# Mutating a minibinder against a DNA repair methyltransferase

The target was methylated-DNA--[protein]-cysteine S-methyltransferase from Bacillaceae.

Target sequence: MNYYGSIPLFDNEHVYVTCSDKGISGLFFSFDELMLQTKGTATLLENHEYIKEATKQLHEYVVQTRQNFDLPLEITGTAFQQKVWKELKTIPYGEVISYKQLASMIGQPKAVRAVGQANRRNRLPIFLPCHRVVGASKDLTGYAGAQVHLKEKLLTLEGIQVANGKVVLA

Starting binder: DEEEYERDPYKDLIEKIKLHIVRRFRRRLQRIRRRFFGDDDEEAAKFFERIMKAFVRYLQSVFEEAEKKFRR

Co-folded model of the target and the binder:
Amino acid sequence: MNYYGSIPLFDNEHVYVTCSDKGISGLFFSFDELMLQTKGTATLLENHEYIKEATKQLHEYVVQTRQNFDLPLEITGTAFQQKVWKELKTIPYGEVISYKQLASMIGQPKAVRAVGQANRRNRLPIFLPCHRVVGASKDLTGYAGAQVHLKEKLLTLEGIQVANGKVVLA
Amino acid sequence: DEEEYERDPYKDLIEKIKLHIVRRFRRRLQRIRRRFFGDDDEEAAKFFERIMKAFVRYLQSVFEEAEKKFRR
């Protein structure tokens, strides 16, 4: 029931998108991560309707003709994780917030560390914009199992200045 | 709220270990495939993907059993 497709994102980097009959279920930055997280159950089907639409929207995002995604997402996790991940969608394109701000937004201002953990475990990065959450000093560390350079590329694509591994704000 | 916080540093470490094992296994399979088959051999590609899937399912089951033992 799980399908995947490989989608070029930047230069030599590909992402892997998974879906079920309920929608897009994951986005992974390596084949090994895809296999591990799907427990080896995902079957290649690049022409699946959800995969094709995700591919189209990701391309539009990369060439900057799309700022928001309109895809059916299958968000699965603990109640706390889903609360964090769903709140990520409210962060506007081209803006960043801190982990502390995100904790406050979900009504649990003391749970900053747990919010960071949930953000790193986001299975739908880009579609649920965990890259728009940064540390208190605007640092890019702690991105969702992905390399820090990819987080920098995503922020730069959205018009956010990054220098020396930190977001530069006016 | 500590009840919502997932305090499992071993979970993150275990996932890193699994990823390392899977990556090394895939790299070994890629070397074997390149040595004995052509890059455009679609049947070989499907066969090696099946081996990869089987290994990942087995690896996950092994770690799931170990986690159950340690959490008792």
């Amino acid at each position: 029931m799980n399908y995947y497709g490989s989608i070029p994102l930047f230069d030599n980097e590909h992402v892997y998108v998974t879906c079920s009959d309920k929608g897009i279920s994951g986005l992974f930055f390596s084949f090994d991560e895809l296999m591990l997280q799907t427990k080896g159950t995902a079957t290649l089907l690049e022409n699946h309707e959800y995969i094709k639409e995700a591919t189209k929207q990701l391309h539009e995002y990369v060439v900057q003709t799309r700022q928001n995604f309109d895809l059916p997402l299958e968000i699965t996790g603990t109640a706390f994780q889903q609360k964090v991940w769903k709140e990520l969608k409210t962060i506007p394109y081209g803006e960043v917030i801190s982990y502390k701000q995100l904790a406050s937004m979900i009504g649990q201002p003391k749970a900053v560390r747990a919010v960071g953990q949930a953000n790193r475990r986001n299975r739908l990065p880009i579609f649920l914009p965990c890259h728009r959450v940064v540390g208190a000093s605007k640092d890019l560390t702690g991105y969702a199992g992905a390399q820090v350079h990819l987080k920098e590329k995503l922020l730069t694509l959205e018009g956010i200045q990054v220098a020396n591994g930190k977001v530069v704000l006016a | 709220d500590e009840e919502e916080y997932e305090r499992d540093p071993y979970k993150d470490l275990i996932e890193k270990i699994k990823l390392h094992i899977v990556r090394r296994f895939r790299r070994r399979l890629q070397r074997i495939r390149r040595r004995f088959f052509g890059d455009d051999d679609e049947e070989a590609a499907k066969f090696f993907e099946r081996i990869m899937k089987a290994f990942v399912r087995y690896l996950q089951s092994v770690f799931e059993e170990a986690e159950k033992k340690f959490r008792r």

All structures, and every verdict on whether a mutation helped, hurt or preserved binding, were computed rather than measured.

## Helix 1 and the N-terminal loop

With the starting binder as the baseline, round 1 put isoleucine in place of Glu15 and methionine in place of Arg23, and predicted affinity fell sharply. In the binder's first helix, Glu15 had hydrogen-bonded to the target's Gln37, and Arg23 had rested against its Asp32. The variant had no reliable pose. Hydrophobic side chains may have suited these polar partners poorly, but neither mutation was tested alone.

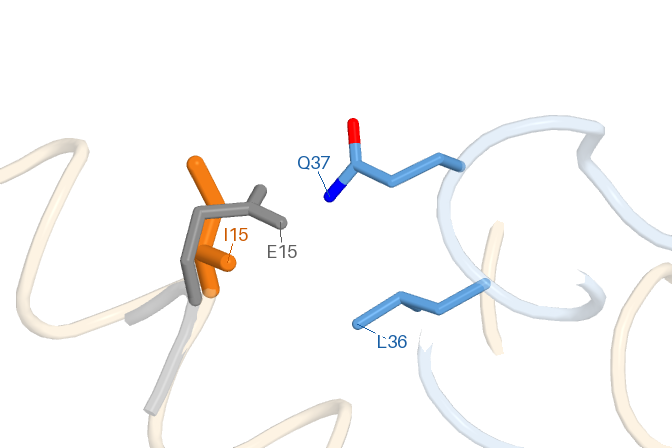
Isoleucine in place of Glu15, overlaid on the earlier pose near the target's Leu36 and Gln37, with the old side chain gray, the new one orange and target residues blue. In every panel, a dashed line is a polar contact in that particular model; the discussion ignores those that don't recur across predictions.

In round 2, leucine in place of Tyr5 and arginine in place of Asp12 greatly lowered predicted binding. Tyr5, in the binder's N-terminal loop, had touched the target's Ala114, while Asp12 had formed a salt bridge with its Arg121. No dependable pose emerged. Setting arginine against arginine plausibly caused repulsion, though the leucine may also have contributed.

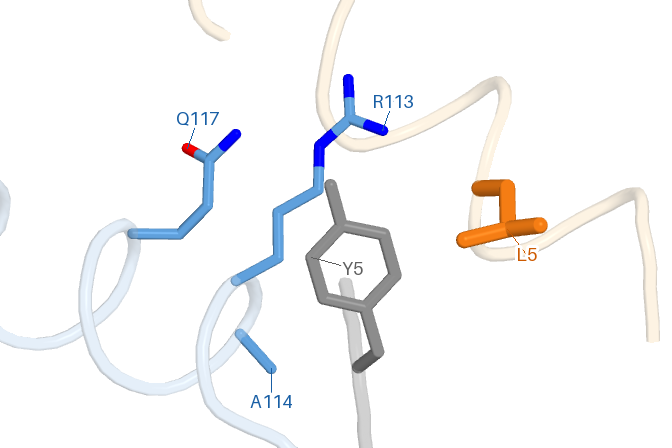
Leucine in place of Tyr5, overlaid on the earlier pose near the target's Arg113, Ala114 and Gln117.

## Helix 2 and the N-terminal loop

The round 3 binder, bearing glutamine in place of Lys53, was predicted to perform like the baseline. Like lysine, glutamine lay against the target's Met35 and Gly40 and hydrogen-bonded to its Ala42 backbone, suggesting that this helix 2 position did not need a charge. The binder's Glu49 also gained a hydrogen bond to the target's Leu44 backbone, without evident benefit. Lys53 stayed.

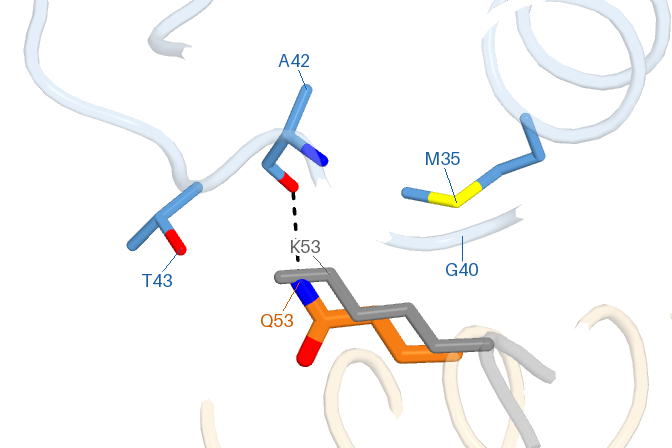
Glutamine in place of Lys53, beside the target's Met35, Gly40, Ala42 and Thr43.

In round 4, glutamate in place of Tyr5 and isoleucine in place of Glu49 left predicted affinity far below the baseline. The variant could not be placed with confidence. Isoleucine cannot make the hydrogen bond that Glu49 had made to the target's Tyr4, but the loop had changed too, so the cause remained open.

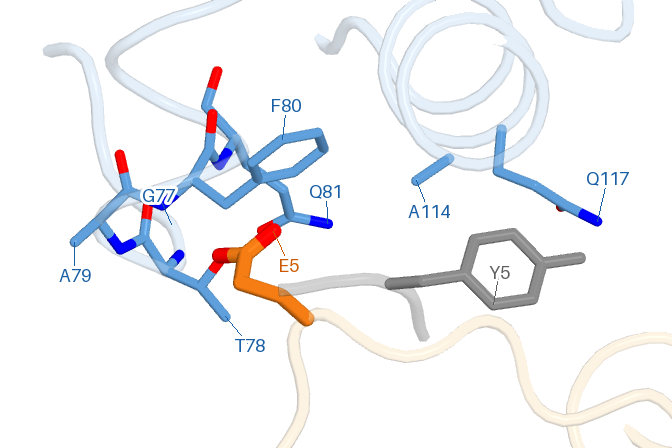
Glutamate in place of Tyr5, overlaid on the earlier pose near the target's Phe80, Gln81 and Ala114.

In round 5, proline in place of Glu2 and glutamate in place of Tyr5 raised predicted binding. Glu2 had lacked a steady partner, whereas proline settled against the target's Phe80 and Ala111. Tyr5 had touched only Ala114 on the target, but glutamate also reached Phe80, Gln81, Ala118 and Arg121. It hydrogen-bonded to Gln81 and the Ala118 backbone, and held Arg121 through a salt bridge and a hydrogen bond from its own backbone.

Proline's nonpolar ring suits an aromatic neighbor, and a carboxylate suits arginine, although their separate contributions were unknown. Both mutations entered the new baseline.

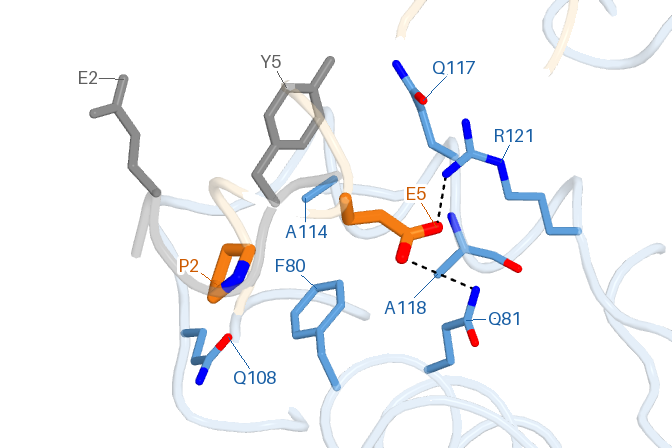
Proline in place of Glu2 and glutamate in place of Tyr5, with target residues including Phe80, Gln81, Ala118 and Arg121.

The round 6 binder, bearing arginine in place of Glu5, underperformed this baseline in the predictions. Arginine kept none of glutamate's steady contacts, probably because it faced the like-charged Arg121 of the target. The binder's Pro2 and Glu6 also lost contacts, while its Val56 gained one with the target's Gly40. Glu5 stayed.

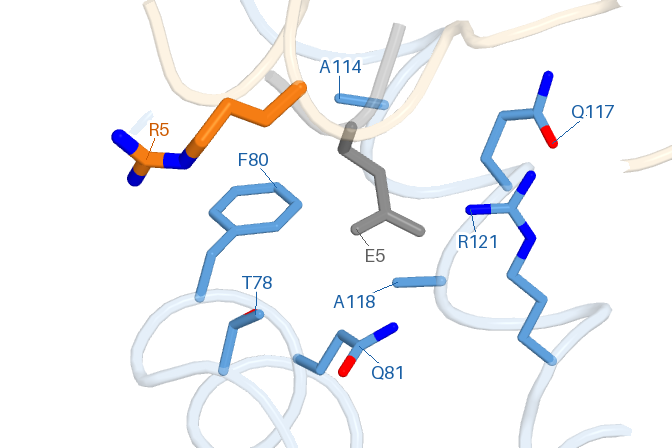
Arginine in place of Glu5, near the target's Phe80, Gln81 and Arg121.

## Contacts across both helices and the loop

Against the same baseline, round 7 put threonine in place of both Lys18 and Arg57, and predicted affinity dropped steeply. Lys18 had leaned on the target's Leu36, and Arg57 had hydrogen-bonded to its Gly40 backbone. The variant's pose was uncertain. Threonine may have been too short at either site, and its branching also tends to disfavor helices.

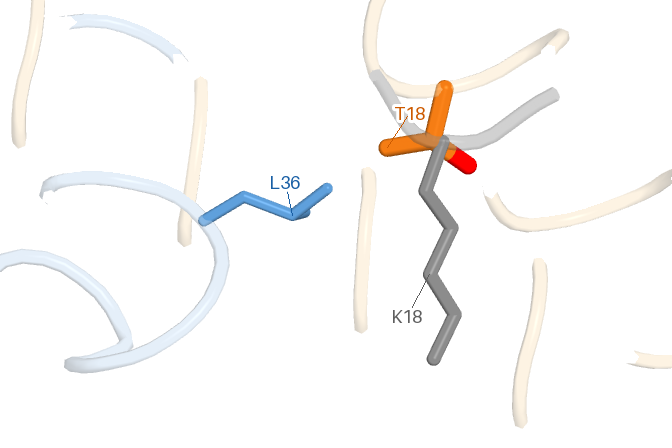
Threonine in place of Lys18, near the target's Leu36.

In round 8, asparagine in place of Asp8 greatly lowered predicted binding. This loop aspartate had only grazed the target's Arg121, and asparagine had no steady contact. So small a difference did not explain the loss, though the negative charge may have attracted the arginine from a distance or helped shape the loop.

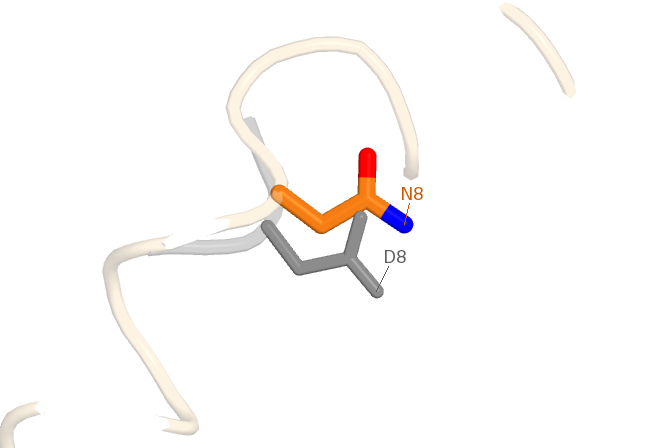
Asparagine in place of Asp8, with no target residue close enough to be drawn.

The round 9 binder, bearing glutamate in place of Asp1 and alanine in place of Glu6, was predicted to fall far short of the baseline. Asp1 had merely brushed the target's Phe80, but Glu6 had lain against its Arg113 and Ala114 and hydrogen-bonded to the Ala114 backbone. No reliable pose remained. Shortening Glu6 seemed the likelier cause, but was not tested separately.

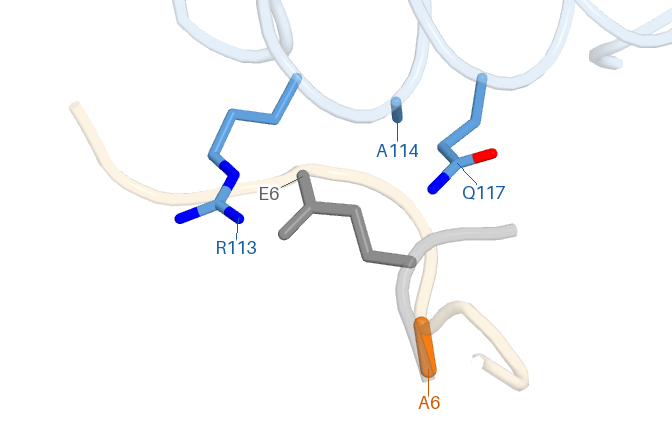
Alanine in place of Glu6, near the target's Arg113, Ala114 and Gln117.

In round 10, glycine in place of Leu19 took predicted affinity far below the baseline. Leucine had covered the target's Asp32 and Glu33, and the variant lacked a trustworthy pose. Glycine offers no side chain for packing and loosens helices, and either effect could have been responsible.

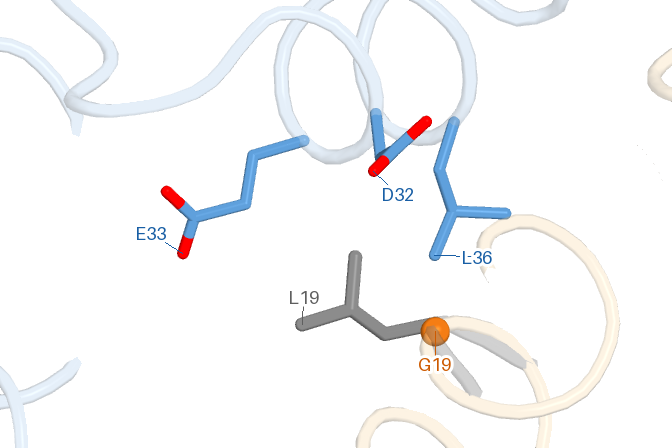
Glycine in place of Leu19, overlaid on the earlier pose near the target's Asp32, Glu33 and Leu36.

In round 11, valine in place of Glu49 sharply lowered predicted binding. Glutamate had hydrogen-bonded to the target's Tyr4 and touched its Met35, while the variant could not be confidently placed. This single mutation suggested that the site needed reach and a hydrogen-bond acceptor, and that isoleucine could account for the loss in round 4.

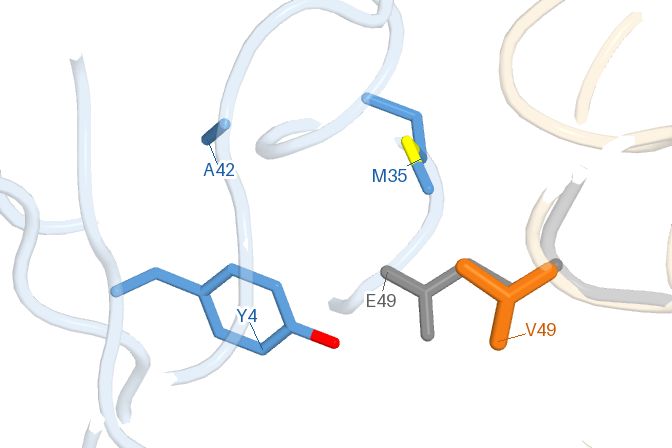
Valine in place of Glu49, overlaid on the earlier pose near the target's Tyr4, Met35 and Ala42.

## The middle of helix 1

The round 12 binder, bearing arginine in place of Val22, was predicted to do far worse than the baseline. Valine had sat against the target's Asp32, so a salt bridge was conceivable, yet no convincing pose appeared. Arginine was perhaps too long and polar for this snug position.

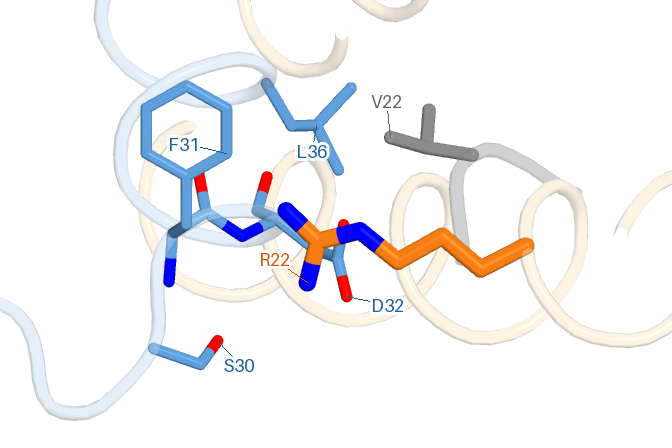
Arginine in place of Val22, overlaid on the earlier pose near the target's Phe31, Asp32 and Leu36.

In round 13, isoleucine in place of Val22 lifted predicted affinity far above the baseline. Isoleucine kept the contact with the target's Asp32 and also reached its Leu36, so the extra methylene probably filled a gap beside that hydrophobic side chain.

Elsewhere, the binder's Leu19 traded the target's Glu33 for Leu36, and its Met52 met the target's Phe31. The binder's Glu49 gained a hydrogen bond to the target's Leu44 backbone, while its Gln60 lost one to the Leu36 backbone. Ile22 joined Pro2 and Glu5 in the baseline.

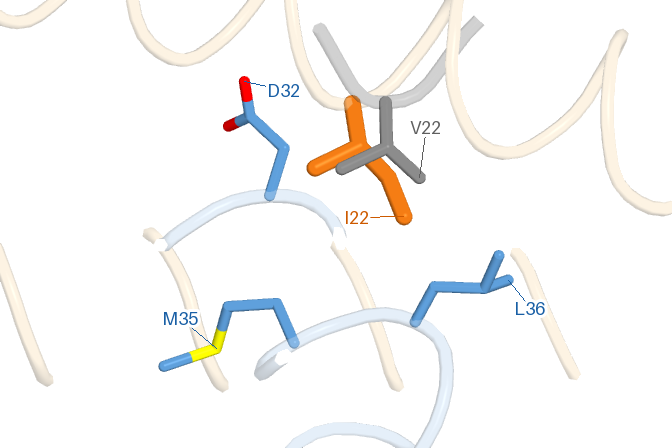
Isoleucine in place of Val22, beside the target's Asp32, Met35 and Leu36.

## The loop junction and helix 2

In round 14, leucine in place of Asp8 lowered predicted binding. Both side chains only skimmed the target's Arg121, so contacts did not explain the result. Like asparagine, however, leucine removed a negative charge that may have mattered.

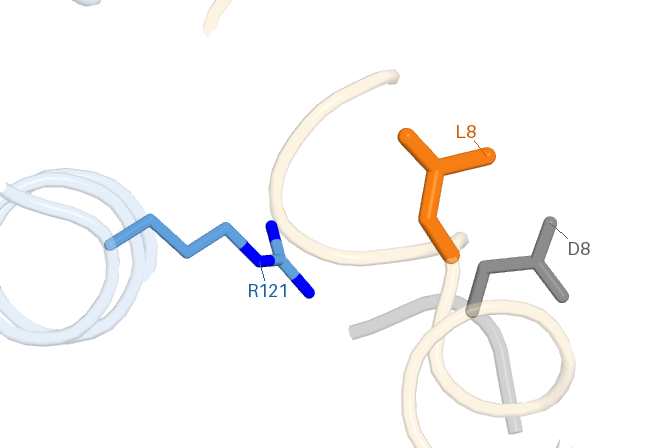
Leucine in place of Asp8, near the target's Arg121.

The round 15 binder, bearing glutamate in place of Pro9 and isoleucine in place of Glu49, trailed the baseline badly in the predictions. Pro9, at the start of helix 1, had no steady partner, whereas Glu49 had hydrogen-bonded to the target's Tyr4 and Leu44 backbone. The pose became unreliable, as in every variant with a hydrophobic residue at position 49. The effect of replacing proline remained unknown.

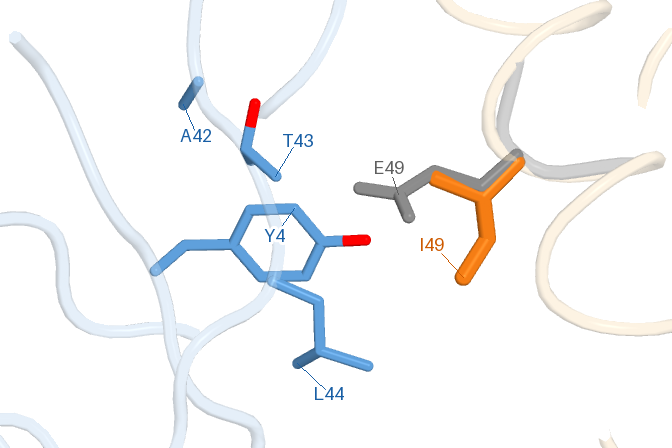
Isoleucine in place of Glu49, overlaid on the earlier pose near the target's Tyr4, Ala42 and Leu44.

In round 16, leucine in place of Asp8 and aspartate in place of Glu64 lowered predicted affinity relative to the baseline. Leucine now packed against the target's Arg121, which evidently did not make up for losing aspartate. Glu64 had formed a salt bridge with the target's Lys39 in the starting binder, but by this stage neither acid held a steady contact there. Neither mutation was kept.

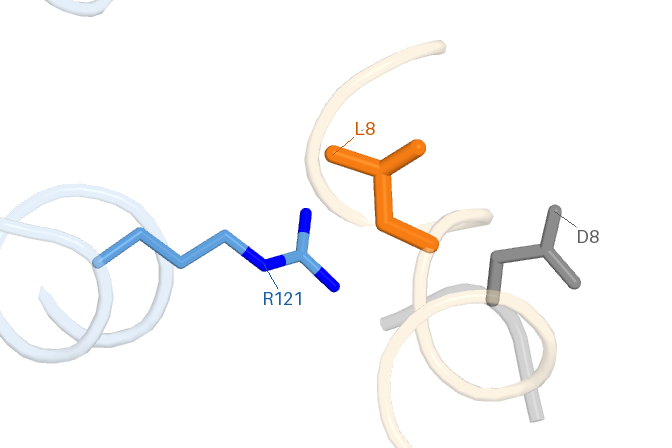
Leucine in place of Asp8, beside the target's Arg121.

## The whole interface

The best design came from round 13 and carried Pro2, Glu5 and Ile22. It was predicted to bind far better than the starting binder, with a confidently modelled interface.

Final binder: DPEEEERDPYKDLIEKIKLHIIRRFRRRLQRIRRRFFGDDDEEAAKFFERIMKAFVRYLQSVFEEAEKKFRR

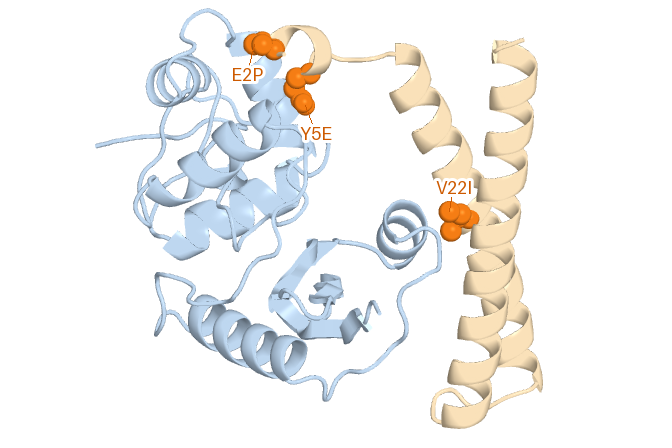
The final complex, with the target pale blue, the binder pale orange and the side chains that differ from the start as orange spheres.

Around the target's Phe80 and Arg121, the predictions favored an acidic binder loop with Pro2 and Glu5 together. The binder's Glu6 rested on the target's Ala114, and its Asp12 formed salt bridges with the target's Arg120 and Arg121. Asp8 was preferred despite little direct contact.

Along the target helix running from Phe31 to Leu36, they favored close packing by the binder's Leu19 and Ile22, with Lys18 and Met52 alongside. The binder's Arg23 and Arg26 balanced the charge of the target's Asp32. On helix 2, they favored Glu49 for hydrogen bonds to the target's Tyr4 and Leu44 backbone. The binder's Lys53, Val56, Arg57 and Gln60 lined the target's Lys39 to Thr43 loop, and position 53 also accepted glutamine.

The predictions argued against positive charge facing the target's Arg121, and against neutral residues at binder position 8, glycine at 19, arginine at 22 and branched hydrophobic side chains at 49.